The starting design is an antibody Fv modelled against a winged helix-turn-helix domain-containing protein from Chlamydiota. It sits across the target's N-terminal loop and neighbouring helices. All structures and binding effects described here are predicted, and none has been measured.

Target sequence: MQLKANFLTRNQKDILKARHRHERDKRLCDRITSILLLDEGWTYPQVAHALLLDDDTIRRYYKTYLEDGKEALLHLNYTGKACRLNQSQLEQLKT

Starting design: VH: QITLKESGPTLVKPTQTLTLTCTFSGFSLSKIGVRVSWIRQPPGKALEWLASIAGDVPNTYNPSLKSRLTVTKDTSKNQVVLTMTNMDPVDTATYYCAREHHDTLDYWGQGTLVTVSS VL: DIQMTQSPSSLSTSVGDRVTITCRASQDTGKDLAWYQQKPGKAPKLLIYDATKRQSGVASRFSGSGSGTDFTFTISSLQPEDVATYFCQQYIALPYTFGQGTKLEIK

Structure prediction before any mutation:
């Protein structure tokens, strides 16, 4: 079975590769790698197997990239409330 | 608003080359995931995908017809051109251009019937 | 190529009835399946994409379900304007392929 490949321009590939080289968050690296491998013609199961993710996750990354581009793909939903200080608490630490 | 419209000859003779133009508006081929696709439908038969073209990525072609198909674009005119060589009576069909977005065909032209006969 | 087989090939039913059309793919398509409506003499119109999601502006009586190889398209309550031929299409792989269609008529 052939998935669609070659959906990235050379410039888009270069931007993703550059971001991957400097990105330190594993989750974002996995997202970038997913898009690059899909562009090479890898199937959702092949990418999922390689990255230890599931097929639906790879499909979601692909659709997010096609719909909303790189910035939407690389947006992490941060929900660590227990680790956040509010602005008043931050100001107290400075004084 | 998104529109597409096919134009070209409605009658061609066997062995001739068909050239169809799709004129579109309301979207850009430079956007990620956007293509213009050509699809045909023989009278009373299923739809058949022919080819897709996008900005700066390679065209895709139906492998069964690839040797006969060429798609090109003129982005300054918002036009895509389909060329199909060596036409035969079995190629008689309504030819559509459509916008491909997120791999689905969400806006279609009205279609143009092309008859191939002596 | 992935073959798409629809059933039934034609269907005649009454206004207000529930309509069910099935599509079977020869290979796993995941959820990369769309449904189109084509009225006589007109271009197809996208109704459902990603197996289950309604396209913008599509009436809520239209729905889709399934994944993998077996898919169902449903009209919950048939309206007179729904007389058309309905096609499924897979987009997991190139070439894109379409079902042969189901012609829906009103008794």
């Amino acid at each position: 079975m052939q998935l669609k490949a070659n959906f990235l321009t050379r410039n888009q590939k270069d931007i993703l590769k550059a971001r991957h080289r400097h990105e330190r968050d594993k989750r974002l690296c996995d997202r970038i790698t997913s898009i690059l491998l899909l562009d090479e013609g890898w199937t959702y199961p092949q990418v999922a197997h390689a990255l230890l993710l599931d097929d639906d996750t790879i499909r979601r990354y692909y659709k997010t990239y096609l719909e909303d581009g790189k910035e939407a793909l690389l947006h992490l939903n941060y929900t660590g409330k227990a680790c956040r200080l509010n602005q008043s608490q931050l100001e107290q630490l400075k004084t | 608003q998104i529109t597409l419209k096919e134009s070209g000859p409605t009658l061609v003779k066997p062995t001739q080359t068909l050239t169809l133009t799709c004129t579109f508006s309301g979207f850009s081929l430079s956007k990620i995931g956007v293509r213009v696709s050509w699809i045909r439908q023989p009278p009373g038969k299923a739809l058949e995908w022919l080819a897709s073209i996008a900005g700066d990525v390679p065209n895709t072609y139906n492998p069964s017809l690839k040797s006969r198909l060429t798609v090109t674009k003129d982005t300054s005119k918002n036009q895509v051109v389909l060329t199909m060589t060596n036409m035969d009576p079995v190629d008689t069909a309504t030819y559509y251009c459509a916008r491909e977005h997120h791999d689905t065909l969400d806006y279609w032209g009205q279609g143009t019937l092309v008859t191939v006969s002596s | 190529d992935i073959q798409m087989t629809q059933s039934p090939s034609s269907l005649s039913t009454s206004v207000g009835d529930r309509v069910t059309i099935t599509c079977r793919a020869s290979q796993d398509t995941g959820k990369d399946l769309a449904w189109y409506q084509q009225k006589p003499g007109k271009a197809p119109k996208l109704l459902i994409y990603d197996a289950t999601k309604r396209q913008s502006g599509v009436a809520s009586r239209f729905s889709g379900s399934g994944s993998g190889t077996d898919f169902t398209f449903t009209i919950s309550s048939l309206q007179p304007e729904d007389v058309a031929t309905y096609f499924c299409q897979q987009y997991i792989a190139l070439p894109y392929t379409f079902g042969q269609g189901t012609k829906l008529e009103i008794k």

Numbering is sequential along each chain, without an antibody scheme. Binder residues are marked VH or VL, and unmarked residues are the target's.

Along the target's loop, VL Ala93 rests on Met1, VL Leu94 and VL Tyr96 on Lys4, and VH Val57 on Phe7, Leu8 and Thr9. On the helices, VH Ile32 meets Gln12, Tyr65 and Leu66. VL Asp32, VL Asp50 and VH Asp103 form salt bridges with a basic patch of Lys4, Arg59 and Lys63. Each design modifies the current lead, initially this one.

Problem: What does VL D50G do in CDR-L2?

Solution: It ranks far worse. The aspartate lies against Arg59 and pairs with its charge. Glycine can do neither, which may explain why the design cannot be placed reliably on the target.

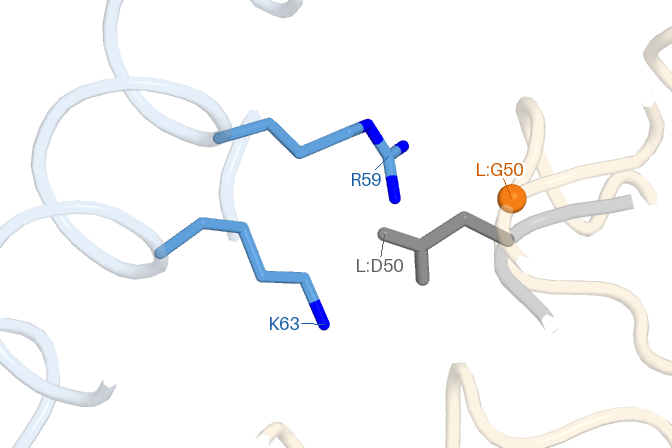
VL D50G is shown with the old side chain in gray, the new in orange, and target Arg59 and Lys63 in blue. Here and below, any dashes link polar atoms that lie close in one sampled model; the description keeps to bonds found in a majority of the models.

Problem: How do VH D103E and VL A93P fare together?

Solution: They bring a large predicted loss. VH Asp103 bridges to Lys4 and Lys63 and hydrogen-bonds to Tyr62, while VL Ala93 touches Met1. The new complex is too uncertain to interpret, and either change could be responsible.

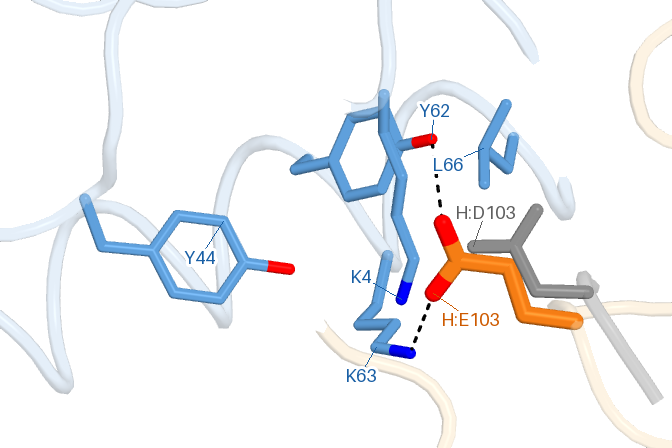
VH D103E is shown with target Lys4, Tyr44, Tyr62, Lys63 and Leu66.

Problem: What follows from pairing VH R35S with VL D50N?

Solution: The design ranks far worse, with no dependable binding mode. VH Arg35 only grazes Phe7, whereas VL Asp50 pairs with Arg59. Losing that negative charge is a plausible cause, though the changes are not separated.

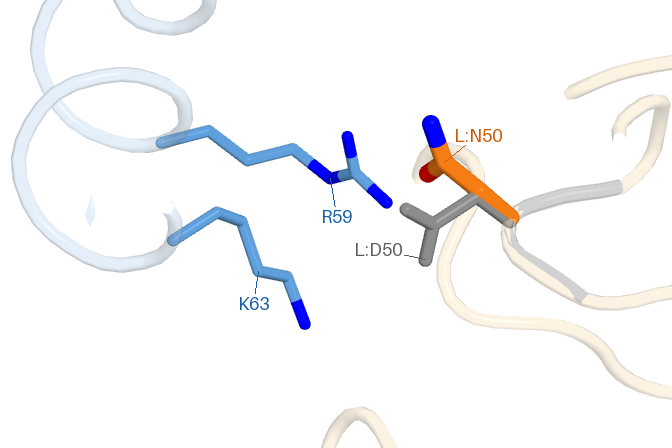
VL D50N is overlaid on the earlier pose, beside target Arg59 and Lys63.

Problem: What happens with VL A93D in CDR-L3?

Solution: It is predicted to be strongly deleterious. Alanine lies against Met1, and with aspartate the docking becomes uncertain. A charged group probably suits that nonpolar neighbour poorly.

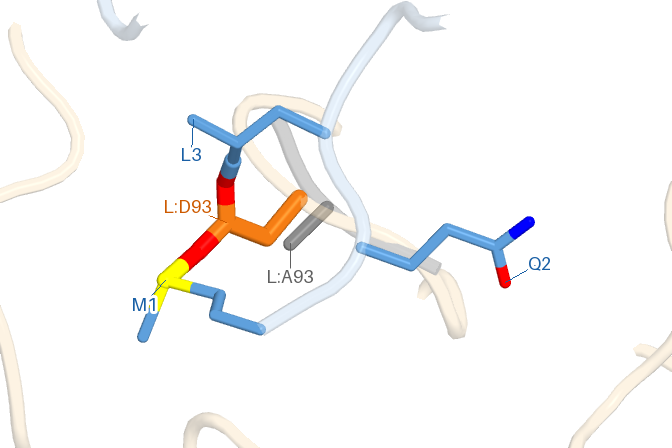
VL A93D appears with target Met1, Gln2 and Leu3.

Problem: Where does VH H102A, in CDR-H3, rank?

Solution: It ranks better and becomes the current lead. Alanine touches Leu66 and Glu67 just as histidine does, so the contacts alone do not explain the gain. The smaller residue may fit against the helix more easily.

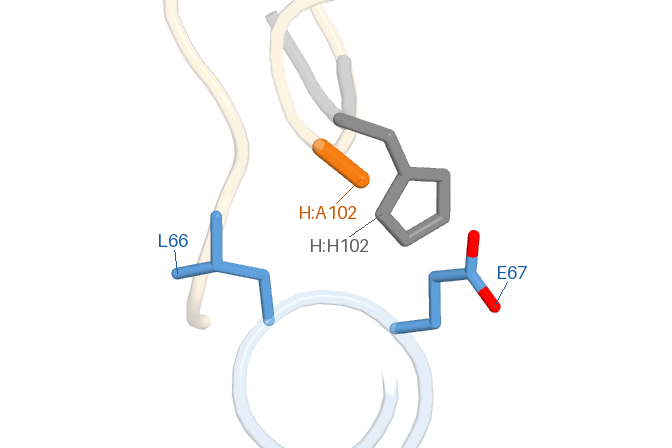
VH H102A appears with target Leu66 and Glu67.

Problem: What is the effect of VH P58S in CDR-H2?

Solution: It underperforms in silico. Proline rests against Asn6, which serine hardly reaches. The ring may supply both contact surface and loop rigidity.

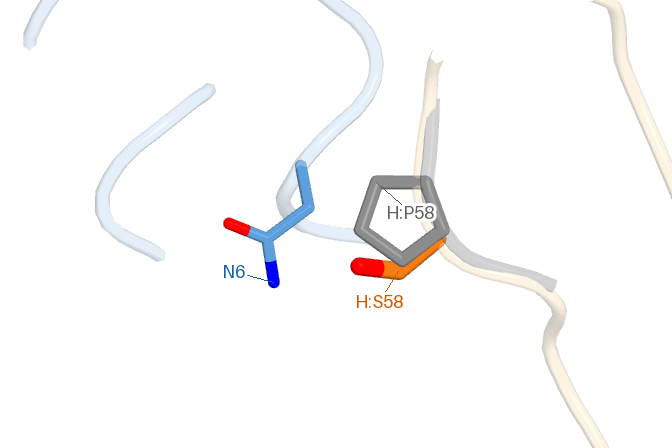
VH P58S is drawn beside target Asn6.

Problem: How does VL D32W fare in CDR-L1?

Solution: The predicted loss is large. In the current lead, the aspartate pairs with Lys4, Arg59 and Lys63 and hydrogen-bonds to Tyr44. Tryptophan yields no trustworthy placement, probably because it is bulky and uncharged.

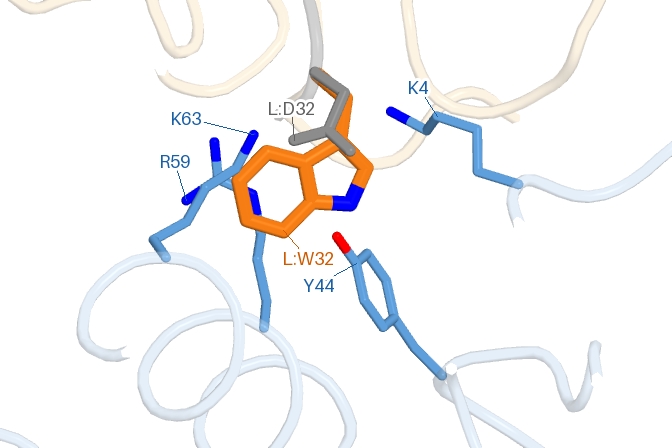
VL D32W is overlaid on the earlier pose, with target Lys4, Tyr44, Arg59 and Lys63.

Problem: What does VL T29I do in the same loop?

Solution: It is predicted to be neutral and is not kept. Neither residue steadily engages the target. Elsewhere, VL Gln27 picks up Met1 while VL Leu94 loses its packing against Gln2.

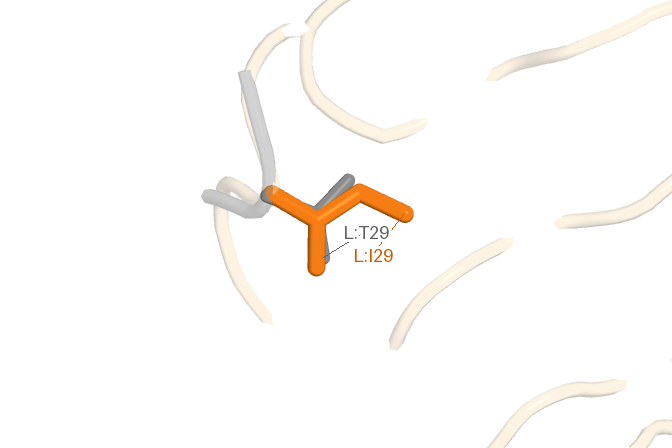
VL T29I is shown with no target residue close enough to draw.

Problem: What comes of combining VH D103L with VL G30Y?

Solution: The pair outperforms the current lead in silico, and both are carried forward. Leucine gives up the salt bridges to Lys4 and Lys63 and the hydrogen bond to Tyr62, but still touches Lys4 and Tyr62 and adds Leu66. Where glycine has no stable contact, tyrosine lies against Tyr44 and Asp55, hydrogen-bonding to the latter. This design alone cannot apportion the credit.

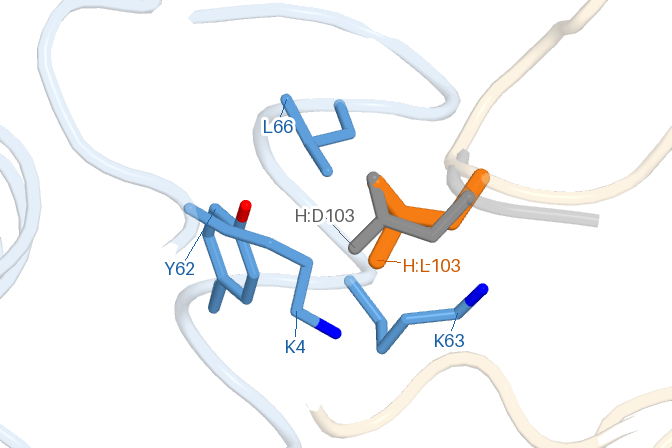
VH D103L is shown with target Lys4, Tyr62, Lys63 and Leu66.

Problem: How does VH I32G, in CDR-H1, compare?

Solution: It ranks far worse. Isoleucine nestles against Gln12 and Tyr65, whereas glycine merely brushes Gln12. This helical surface seems to need nonpolar bulk.

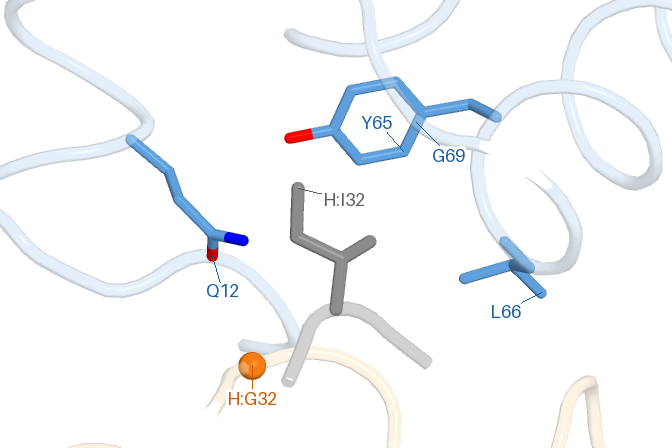
VH I32G appears with target Gln12, Tyr65, Leu66 and Gly69.

Problem: What happens with VL D32Y?

Solution: It is predicted to be strongly deleterious. The aspartate's links to Lys4, Arg59 and Tyr44 give way to an uncertain complex. As with tryptophan, an aromatic ring appears unable to replace a compact acid.

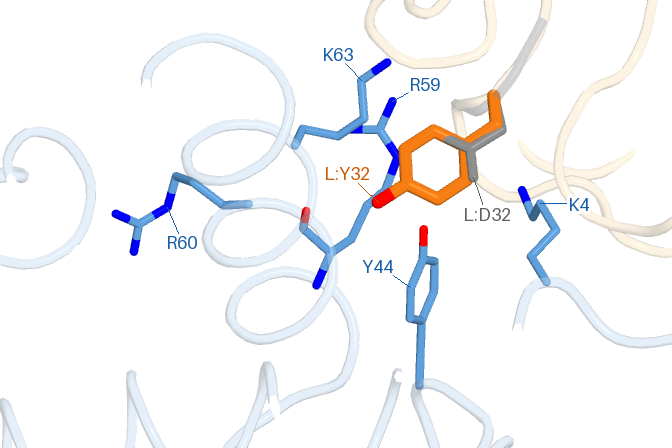
VL D32Y is overlaid on the earlier pose, with target Lys4, Tyr44, Arg59, Arg60 and Lys63.

Problem: Where does VH Y61L, in CDR-H2, rank?

Solution: It ranks about level, so the current lead stands. Tyrosine only skims Gln2, and leucine has no lasting contact, suggesting a peripheral position. VH His101 gains a hydrogen bond to the Glu67 backbone without evident benefit.

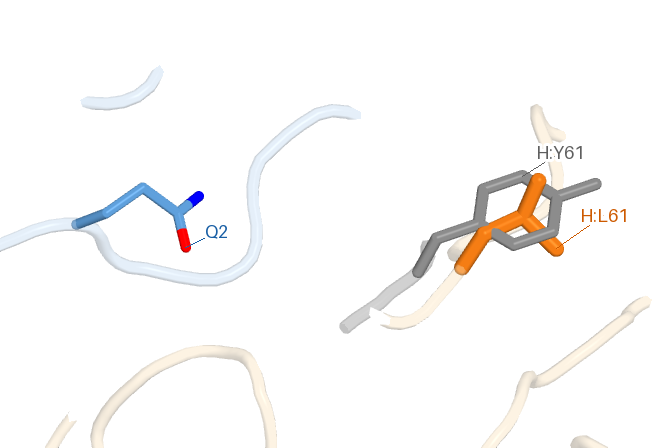
VH Y61L is drawn beside target Gln2.

Problem: How do VH G33W and VL Y91W fare together?

Solution: They underperform heavily in silico. VH Trp33 presses on Leu66, which glycine scarcely meets, and VL Trp91 keeps the backbone hydrogen bond to Lys4. However, VH Ile32 loses Tyr65 and VH His101 loses Glu67. Added bulk at either site may displace these residues.

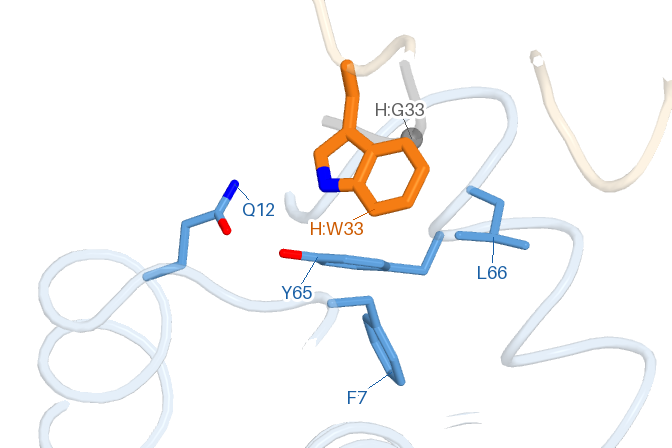
VH G33W appears with target Phe7, Gln12, Tyr65 and Leu66.

Problem: What does VH T60Y do in CDR-H2?

Solution: It is predicted to be beneficial and joins the current lead. Threonine makes no consistent contact, but tyrosine reaches Lys4 and hydrogen-bonds to the Ala5 backbone. That reach apparently outweighs VH Leu103 losing touch with Lys4.

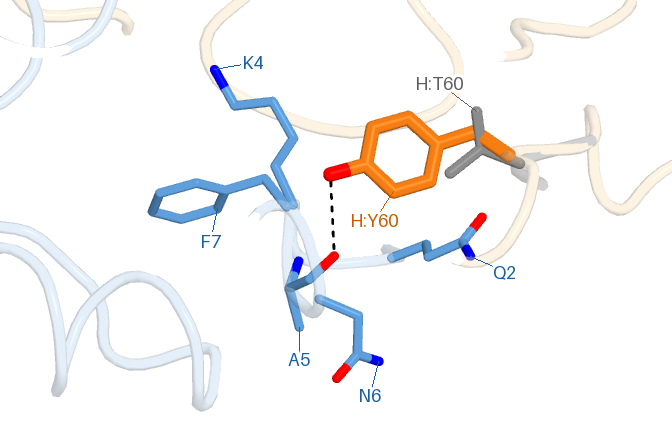
VH T60Y is shown with target Gln2, Lys4, Ala5, Asn6 and Phe7.

Problem: What follows from VH Y60T with VL D50W?

Solution: The result is a large predicted loss, with no reliable docking. The changes remove both the tyrosine that meets Lys4 and Ala5 and the aspartate now pairing with Arg59 and Lys63. Since the previous lead accommodates VH Thr60, the tryptophan is the likely source of the disruption.

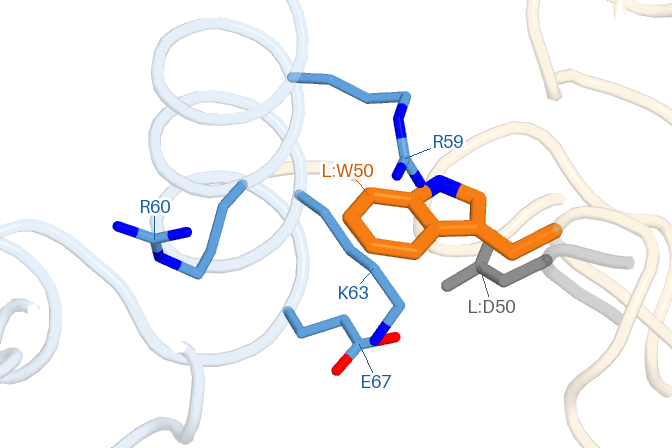
VL D50W appears with target Arg59, Arg60, Lys63 and Glu67.

Problem: What about VH Y60R with VL L94S?

Solution: This design ranks worse. Arginine hydrogen-bonds to the backbone of Leu3 and Ala5, but lies against Leu3 instead of Lys4. Serine also turns to Leu3, losing leucine's contacts with Gln2 and Lys4. VL Tyr91 and VL Tyr96 release Lys4 too, which may explain the loss without singling out either change.

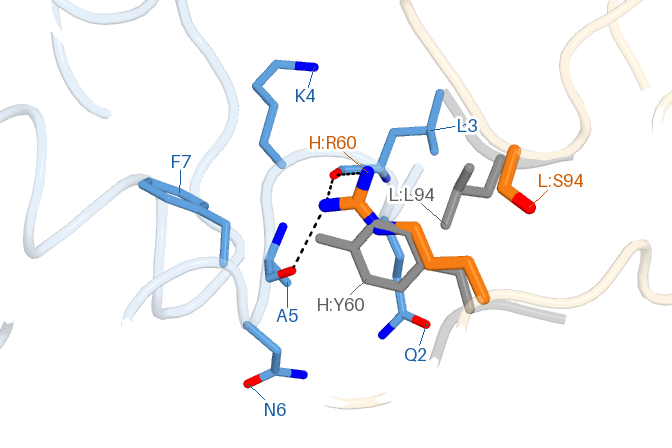
VH Y60R and VL L94S are shown with target Gln2 through Phe7.

Problem: What is the effect of VH L103D, which restores the starting residue?

Solution: It is predicted to be neutral, so leucine stays. Aspartate regains its bonds to Lys4, Lys63 and Tyr62 but leaves Leu66, while VH Ala102 and VL Asp50 lose their links to Lys63. These exchanges seem to balance, suggesting that VL G30Y drives the earlier paired gain.

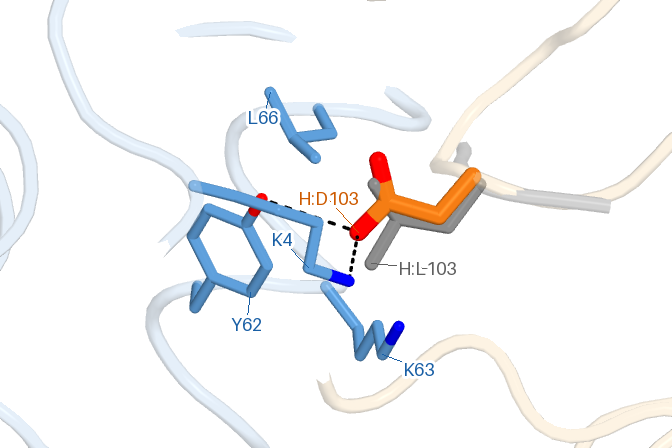
VH L103D is drawn with target Lys4, Tyr62, Lys63 and Leu66.

Problem: How does VL Y91D fare in CDR-L3?

Solution: It ranks about the same and is not adopted. The backbone hydrogen bond to Lys4 persists, and aspartate adds a salt bridge to Lys63. Losses elsewhere may offset this, as VH Ala102 parts from Lys63 and VL Tyr96 from Lys4.

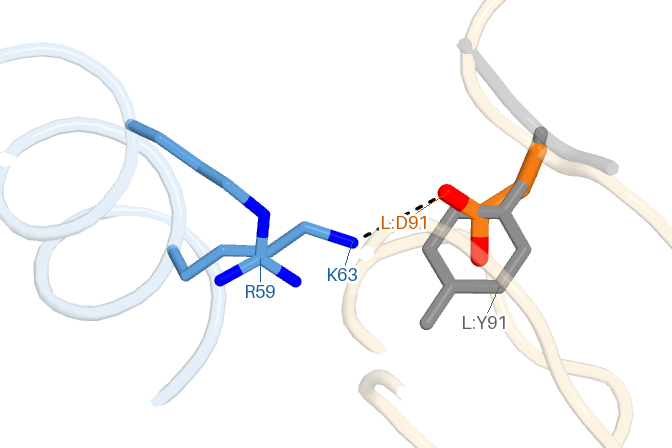
VL Y91D appears with target Arg59 and Lys63.

The best design overall carries VH T60Y, VH H102A, VH D103L and VL G30Y. It ranks far better than the start, and its interface is predicted with confidence.

Final design: VH: QITLKESGPTLVKPTQTLTLTCTFSGFSLSKIGVRVSWIRQPPGKALEWLASIAGDVPNYYNPSLKSRLTVTKDTSKNQVVLTMTNMDPVDTATYYCAREHALTLDYWGQGTLVTVSS VL: DIQMTQSPSSLSTSVGDRVTITCRASQDTYKDLAWYQQKPGKAPKLLIYDATKRQSGVASRFSGSGSGTDFTFTISSLQPEDVATYFCQQYIALPYTFGQGTKLEIK

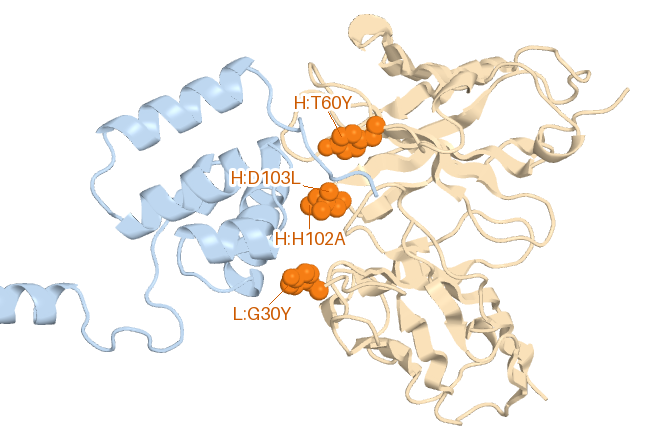
The final complex shows the target in pale blue and the binder in pale orange, with side chains that differ from the start as orange spheres.

Against this target, the predictions favor compact acids at VL 32 and VL 50, facing the basic patch around Arg59 and Lys63. On the helices they favor nonpolar bulk at VH 32 against Tyr65, a small residue at VH 102 against Leu66 and Glu67, and probably tyrosine at VL 30 against Tyr44 and Asp55. VH 103 accepts leucine or aspartate.

Along the N-terminal loop, they favor tyrosine at VH 60 for Lys4 and Ala5, proline at VH 58 for Asn6, and alanine at VL 93 for Met1. VH Val57, VL Leu94 and VL Tyr96 add further packing, though none is varied alone.

The predictions argue against replacing VL Asp32 or VL Asp50, stripping the side chain from VH 32, placing an acid at VL 93, or putting tryptophans at VH 33 and VL 91 together.